# Mutating a nanobody against a Saccharothrix DivIVA domain-containing protein

The target is a DivIVA domain-containing protein from Saccharothrix.

Target sequence: MSFTSHAGKVRDPTLPHAHRVSALKSCVQLYHPLGFQETLEFLRTTAGRFERDENALLAALEVLEQSRAAWQAAVAEYAERRRAEKRAGSRVPREPNPYRPTRWYG

Starting nanobody, numbered sequentially along the chain: QVKLEESGGGLVQAGGSLRLSCAASERIDGTYAMAWFRQAPGAEREFVAVIFWRTGRTYYADSVKGRFTISRDNAKVTVYLQMNNLKREDTAVYFCAVLVFGSGGYYGEIYLYWGQGTQVTVSS

A model of the two together, with the target as the first chain:
Amino acid sequence: MSFTSHAGKVRDPTLPHAHRVSALKSCVQLYHPLGFQETLEFLRTTAGRFERDENALLAALEVLEQSRAAWQAAVAEYAERRRAEKRAGSRVPREPNPYRPTRWYG
Amino acid sequence: QVKLEESGGGLVQAGGSLRLSCAASERIDGTYAMAWFRQAPGAEREFVAVIFWRTGRTYYADSVKGRFTISRDNAKVTVYLQMNNLKREDTAVYFCAVLVFGSGGYYGEIYLYWGQGTQVTVSS
């Protein structure tokens, strides 16, 4: 299930709050810029107790979505630049890949 | 580095109003949100309100919803907190914060910058 589909569940007020919280955690499993636990803790710190508070839950999702959107834009920009470099005959990237996190995936 | 300057704190009677302001020292590249937090003596710092710059969407802690309003001036990278119907429980140091998304190194990171705080004291 995609990030967007889980985010839709977070926003669905017809679901039990616990199911909406579980959907937020699924979003974090799909995108965790600080690592899974550290991202959850950052969301608690910056948006409040999303396990108990609907507004905190929606604010937490918004924080995560804004970070993800910035990351996706950077990835798309890098991919476009790499295609242009390869069309011009360059096999070595002019700039290092900016999407390798120091802690999350490496 | 982003620097934040808060103002507007002070002493006010219960039921009164105050308006806090927070200005960033420079324009912020990329996507960001600005927020208010508060910390009473002996308590943990707690979330009060946030505004997301791209969408204009706002969220409030339950304790202040309906009494406090966060707003912005896009031209100056400035956020305001209008606080109405103040209660003794609102007494705290109020901190401005900015959350910067995907800036200053590795994309996907969130950088959190804090102001120095402004005291709000609500007397009976």
């Amino acid at each position: 299930m995609s990030f967007t589909s889980h985010a839709g569940k977070v926003r669905d007020p017809t679901l039990p709050h616990a199911h909406r919280v579980s959907a937020l955690k699924s979003c974090v499993q799909l995108y965790h810029p600080l690592g899974f636990q550290e991202t959850l803790e950052f969301l608690r710190t910056t948006a409040g107790r999303f396990e108990r508070d609907e507004n905190a839950l929606l604010a937490a999702l918004e924080v995560l979505e804004q970070s993800r959107a910035a990351w996706q834009a950077a990835v798309a920009e890098y991919a476009e630049r790499r295609r242009a470099e390869k069309r011009a005959g360059s096999r070595v990237p002019r700039e290092p890949n900016p999407y390798r996190p120091t802690r999350w995936y490496g | 580095q982003v620097k934040l300057e808060e103002s507007g704190g002070g002493l006010v009677q219960a039921g009164g109003s105050l308006r806090l302001s927070c200005a960033a020292s420079e324009r912020i590249d990329g996507t960001y949100a600005m927020a208010w937090f508060r910390q009473a003596p002996g308590a943990e710092r707690e979330f009060v309100a946030v505004i997301f710059w791209r969408t204009g969407r706002t969220y409030y802690a339950d304790s202040v919803k309906g009494r406090f309003t966060i707003s912005r001036d896009n031209a100056k990278v400035t956020v305001y907190l209008q606080m109405n119907n103040l209660k003794r429980e609102d007494t705290a140091v109020y901190f401005c914060a900015v959350l910067v998304f995907g800036s200053g190194g590795y994309y996907g990171e969130i950088y959190l910058y804090w102001g120095q705080g402004t005291q709000v004291t609500v007397s009976s």

All structures, and the effects of all mutations, are inferred from computational predictions rather than measured.

## Step 1: Phe52Gly and Phe101Pro

The binder's Phe52, in CDR2, rests against target Glu62, Val63 and Gln66, while its Phe101, in CDR3, covers target Val63, Gln66 and Ser67. With glycine and proline in their respective places, predicted binding is greatly reduced.

No reliable binding arrangement emerges. Removing both rings probably leaves this stretch of target helix uncovered, and proline may also distort CDR3.

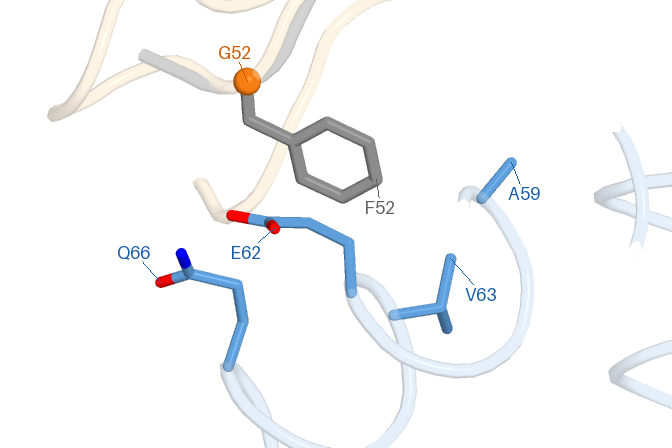
Phe52Gly laid onto the earlier pose near target Glu62, Val63 and Gln66, with the old side chain gray, the new residue orange and target residues blue. These views use one predicted model apiece and draw its polar contacts as dashes; the description keeps to bonds found in a majority of the models.

## Step 2: Phe52His and Phe101Thr

The same binder rings, which share target Val63 and Gln66, now become histidine and threonine. This variant is expected to be a far weaker binder than the starting design.

Its placement on the target is uncertain. Histidine keeps a ring and threonine a methyl group, but both are smaller and more polar than phenylalanine, suggesting that at least one site needs a broad nonpolar surface.

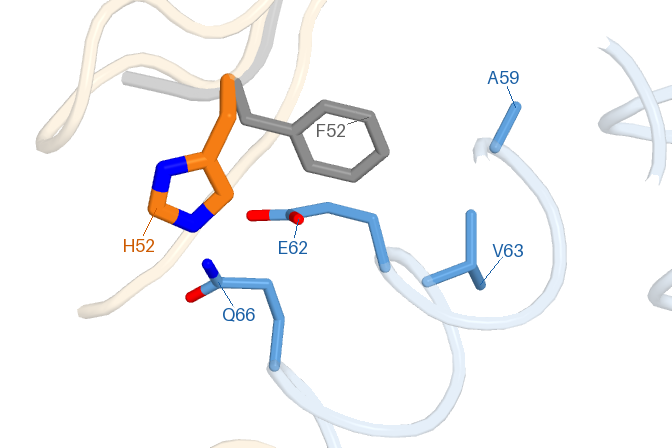
Phe52His laid onto the earlier pose, beside target Ala59, Glu62, Val63 and Gln66.

## Step 3: Arg57Asn and Leu112Arg

In CDR2, binder Arg57 forms a salt bridge with target Glu62. In CDR3, Leu112 lies against target Phe42 and Thr46. Mutating them to asparagine and arginine improves predicted binding, and this design becomes the running best.

Asn57 hydrogen bonds to target Glu62 in place of the salt bridge. Arg112 still touches target Phe42 and adds hydrogen bonds to target Thr46 and the backbone of Gly106, while its own backbone pairs with that of target Tyr105. Binder Leu99 loses contact with target Phe42 and Val63. Arginine's long stem and polar tip plausibly suit this mixed surface, though either mutation could supply the gain.

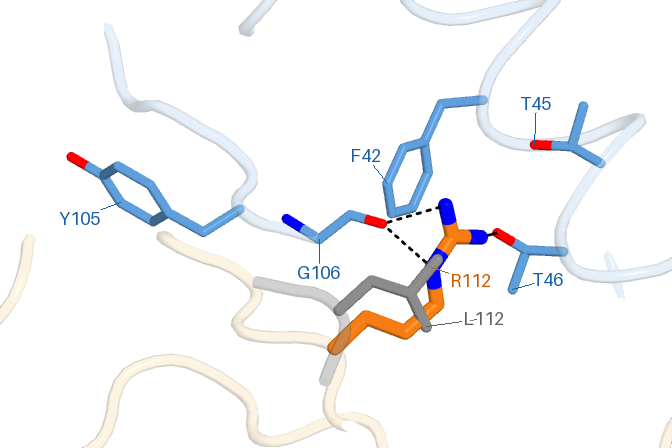
Leu112Arg among target Phe42, Thr45, Thr46, Tyr105 and Gly106.

## Step 4: Asp29Ser and Glu109Phe

Binder Asp29, in CDR1, has no consistent target partner, whereas Glu109, in CDR3, leans on target Arg103 and Tyr105. Exchanging these acids for serine and phenylalanine is expected to hurt binding severely, so neither change is kept.

The modelled complex is too uncertain for contacts to explain the loss, which could come from either mutation or their combination.

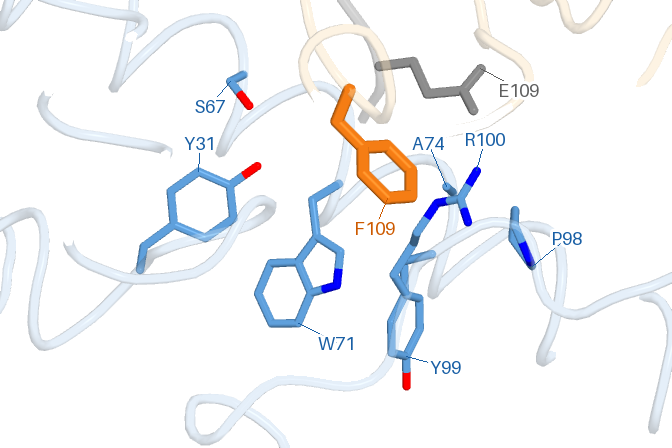
Glu109Phe with target Tyr31, Ser67, Trp71, Ala74 and Pro98.

## Step 5: Ile110Arg and Tyr111Phe

The binder's Ile110 nestles against target Phe42, Ser67 and Trp104 and makes backbone hydrogen bonds with target Arg103 and Tyr105. Its CDR3 neighbour Tyr111 also touches target Tyr105. With arginine at 110 and phenylalanine at 111, predicted binding falls far below that of the running best.

The nanobody shifts: Arg110 finds no steady partner, Phe111 meets target Phe42, and binder Tyr107 leaves target Pro98. A likely cause is that a long, charged side chain fits poorly into isoleucine's largely nonpolar site.

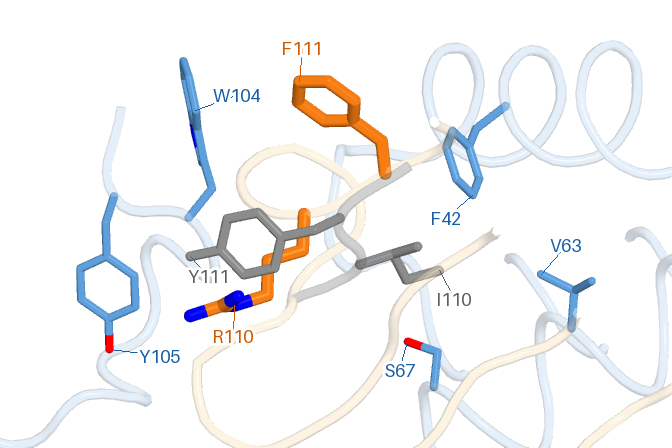
Ile110Arg and Tyr111Phe near target Phe42, Ser67, Trp104 and Tyr105.

## Step 6: Gly108His and Glu109Phe

In CDR3, binder Gly108 makes a backbone hydrogen bond to target Ser67, and Glu109 lies against target Arg103 and Tyr105. Substituting histidine and phenylalanine is expected to help, and both mutations join the running best.

His108 touches target Thr102. Phe109 takes over the backbone bond to target Ser67 and settles against target Ala70, Trp71, Ala74 and Pro98, a nonpolar patch that should suit an aromatic ring. Yet Glu109Phe was also part of the large loss in step 4. Its value may depend on histidine next door, or Asp29Ser may have caused that loss.

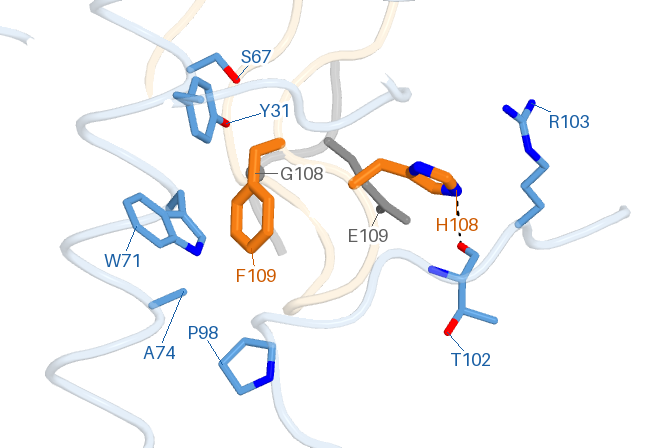
Gly108His and Glu109Phe with target Ser67, Trp71, Ala74, Pro98 and Thr102.

## Step 7: Tyr106Asn and Phe109Val

Binder Tyr106 shares target Ala74 and Pro98 with binder Phe109, which also reaches target Ser67, Ala70 and Trp71. Shrinking these CDR3 rings to asparagine and valine reduces predicted binding, and the running best stands.

Neither replacement holds a steady contact with the target. The shorter side chains probably cannot reach across the nonpolar patch.

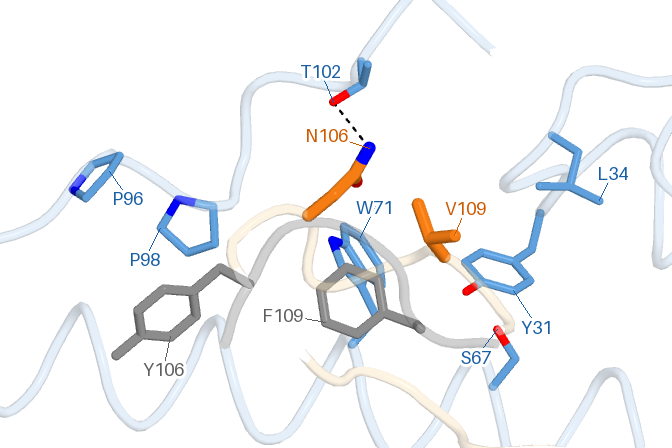
Tyr106Asn and Phe109Val near target Ser67, Trp71, Pro96 and Pro98.

## Step 8: Ser103Pro and Gly105Ile

Binder Ser103 and Gly105 sit in CDR3 without consistently touching the target. With proline and isoleucine there, the nanobody is expected to be a stronger binder, and both mutations are carried forward.

The new residues make no steady contact either, but binder His108 now reaches target Leu34. The benefit may be indirect: both replacements restrict backbone freedom, which could hold the loop in a favorable shape.

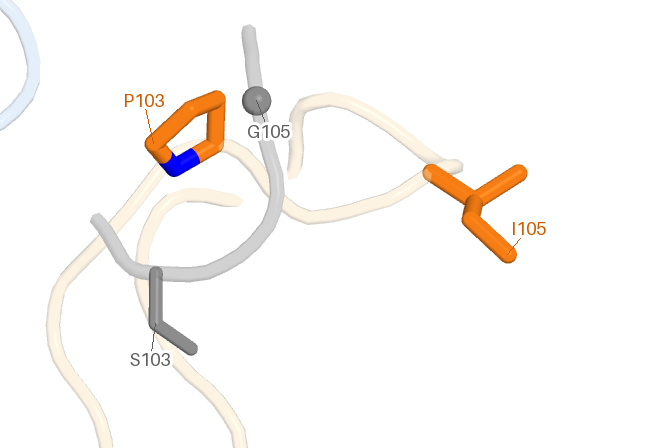
Ser103Pro and Gly105Ile, with the old binder laid onto the new pose and no target residue close enough to draw.

## Step 9: Tyr107His and Arg112Lys

In CDR3, binder Tyr107 rests on target Pro96 and Pro98, while Arg112 touches target Phe42 and hydrogen bonds to target Thr45 and Thr46. Changing them to histidine and lysine sharply reduces predicted binding relative to the running best.

His107 instead contacts target Trp71 and Trp104, hydrogen bonding to the former, and Lys112 has no lasting partner. Lysine keeps the positive charge, so the contacts at 112 may depend on arginine's flat, branched tip. Leaving the target's prolines could also contribute.

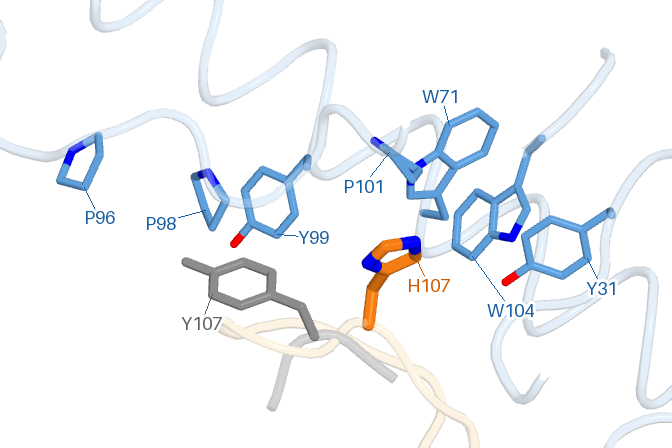
Tyr107His among target Trp71, Pro96, Pro98 and Trp104.

## Step 10: Phe109Leu and Ile110Ala

Binder Phe109 covers target Ala70, Trp71 and Ala74, and Ile110 now sits among target Leu34, Phe42, Val63 and Ser67. Trimming them to leucine and alanine is expected to hurt greatly, and the variant is dropped.

The nanobody repositions, with Leu109 moving to target Leu34 and Phe42, and Ala110 only grazing the latter. Binder Tyr111 picks up target Thr46 as binder Phe37 and Leu99 lose it, and Arg112 leaves target Phe42. Both replacements are nonpolar, so size and shape seem to matter as well.

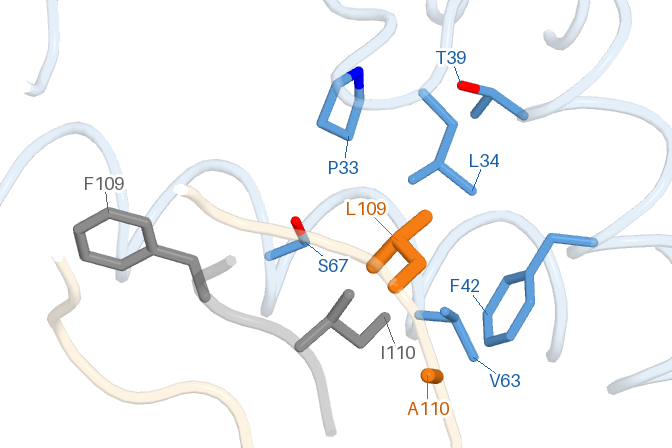
Phe109Leu and Ile110Ala near target Leu34, Phe42 and Val63, with the old binder laid onto the new pose.

## Step 11: Phe101Thr and Phe109His

These binder rings lie along one target helix, Phe101 at target Val63, Gln66 and Ser67, and Phe109 at target Ser67, Ala70, Trp71 and Ala74. When they become threonine and histidine, predicted binding is much weaker than for the running best.

No dependable complex is modelled. Polar replacements probably cover this helix poorly, and Phe101Thr also featured in the loss at step 2.

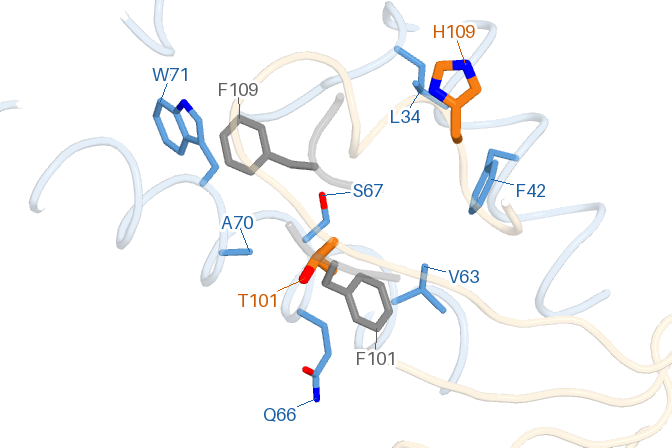
Phe101Thr and Phe109His laid onto the earlier pose, beside target Val63, Gln66, Ser67, Ala70 and Trp71.

## Step 12: Phe101Ala and Ile110Leu

Binder Phe101 and Ile110 both touch target Val63 and Ser67. A variant with alanine at 101 and leucine at 110 is expected to be a far weaker binder, so the running best stays.

The new contacts cannot be assigned reliably. Losing the ring is the more drastic chemical change, although leucine's different branching could also disturb the fit.

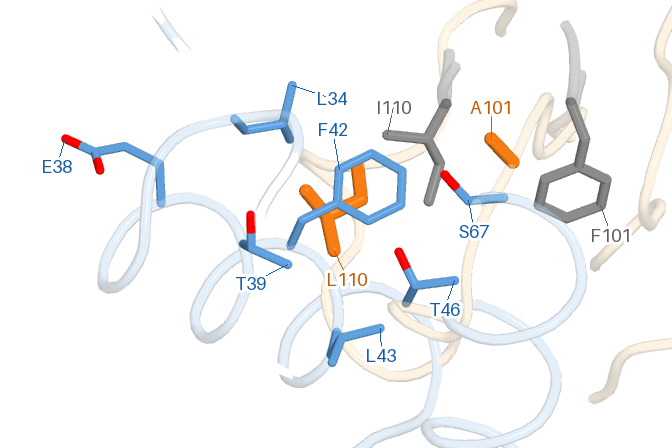
Phe101Ala and Ile110Leu laid onto the earlier pose, near target Leu34, Phe42, Thr46 and Ser67.

## Step 13: Tyr59Phe and Tyr106Phe

Binder Tyr59, in CDR2, lies across target Leu58, Ala59 and Glu62 and hydrogen bonds to that glutamate. Binder Tyr106 no longer has a steady target contact. Turning both into phenylalanine leaves predicted binding essentially unchanged, and the running best keeps its tyrosines.

Phe59 retains the same neighbours without the hydrogen bond, and Phe106 remains unengaged. Both hydroxyl groups therefore appear dispensable.

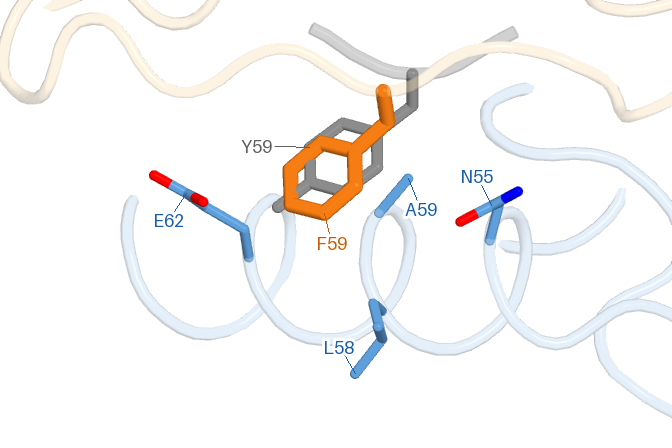
Tyr59Phe beside target Asn55, Leu58, Ala59 and Glu62.

## Step 14: Phe52Asn and Ile110Val

Asparagine replaces binder Phe52, which covers target Glu62, Val63 and Gln66, and valine replaces Ile110, which touches target Leu34, Phe42, Val63 and Ser67. The pair is expected to hurt binding badly and is not kept.

The nanobody has no convincing placement. Valine is just one carbon smaller than isoleucine, but together with the missing ring it may leave too little surface against target Val63.

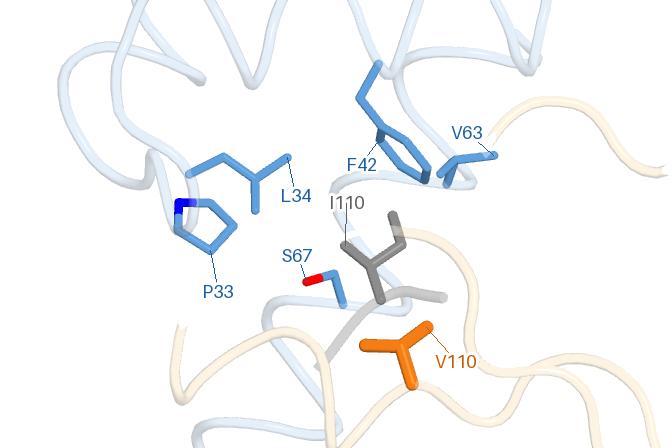
Ile110Val among target Pro33, Leu34, Phe42, Val63 and Ser67.

## Step 15: Phe101Val and Ile110Thr

The binder's Phe101 and Ile110, which meet over target Val63 and Ser67, become valine and threonine. Compared with the running best, predicted binding is greatly reduced.

No trustworthy arrangement shows the new contacts. Valine offers less surface than a ring, and threonine brings a hydroxyl into a mostly nonpolar site, so either could weaken the packing.

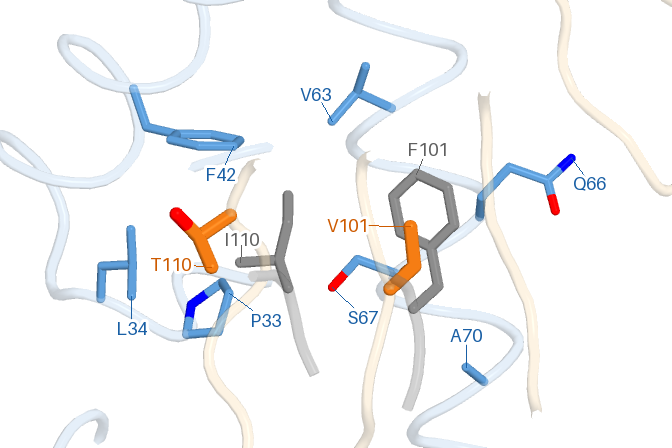
Phe101Val and Ile110Thr with target Leu34, Phe42, Val63, Gln66 and Ser67.

## Step 16: Tyr59Lys and Gly102Met

Binder Tyr59 contacts target Leu58, Ala59 and Glu62, while Gly102, in CDR3, only brushes target Ala70. With lysine and methionine in their places, the nanobody is expected to be a much weaker binder, and neither is retained.

The prediction leaves the interface unresolved. Lysine could in principle pair with target Glu62, but it lacks the ring preserved in step 13. Methionine might also crowd the target helix or alter the loop's shape.

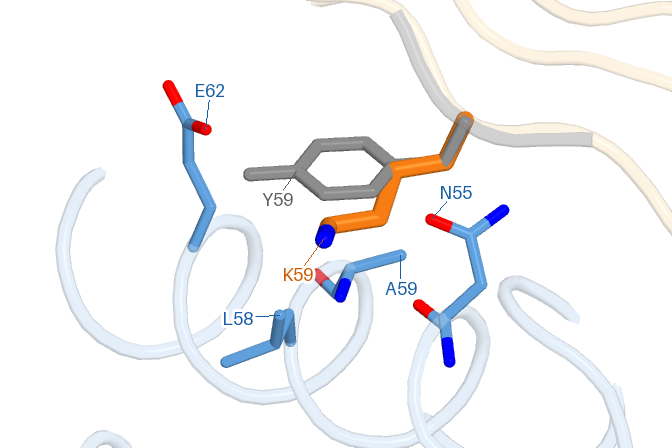
Tyr59Lys laid onto the earlier pose, near target Asn55, Leu58, Ala59 and Glu62.

## The overall best design

The best design is the one reached in step 8, carrying Arg57Asn, Ser103Pro, Gly105Ile, Gly108His, Glu109Phe and Leu112Arg. Its predicted binding is greatly improved over the start, and its interface is modelled with confidence.

Final sequence: QVKLEESGGGLVQAGGSLRLSCAASERIDGTYAMAWFRQAPGAEREFVAVIFWRTGNTYYADSVKGRFTISRDNAKVTVYLQMNNLKREDTAVYFCAVLVFGPGIYYHFIYRYWGQGTQVTVSS

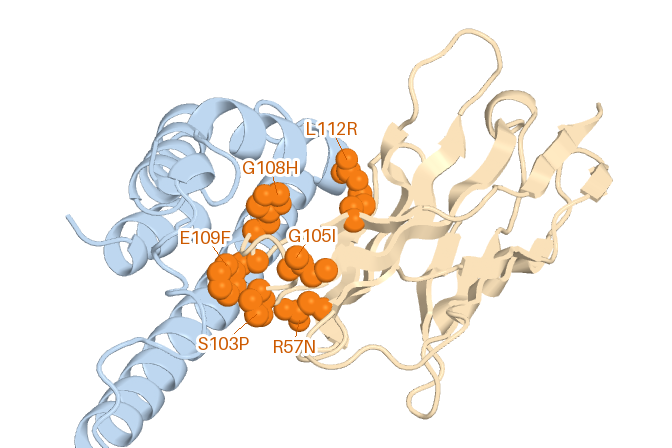
The whole final complex, with the target pale blue, the binder pale orange and side chains that differ from the start as orange spheres.

## What this target wants from a binder

The predictions favor large nonpolar side chains along the target helix from Glu62 to Ala74. That means phenylalanine at binder positions 52, 101 and 109, the last alongside His108, and isoleucine at 110 to reach target Leu34 and Phe42. Because the mutations came in pairs, each individual preference is an inference.

Around this core, they favor binder Arg112 at target Phe42, Thr45 and Thr46, binder Tyr107 on target Pro96 and Pro98, and an aromatic ring at binder position 59. Target Glu62 accepts hydrogen bonds from the binder's neutral Thr55 and Asn57, so a salt bridge appears unnecessary. The framework's Phe37 and Phe47 cover target Thr45 to Ala47, and binder Pro103 and Ile105 may help by shaping CDR3.

The predictions argue against shrinking the core side chains or making them polar or charged. Even conservative swaps, such as lysine at binder position 112 or leucine or valine at 110, deserve caution, since each appears only in a pair with greatly reduced predicted binding.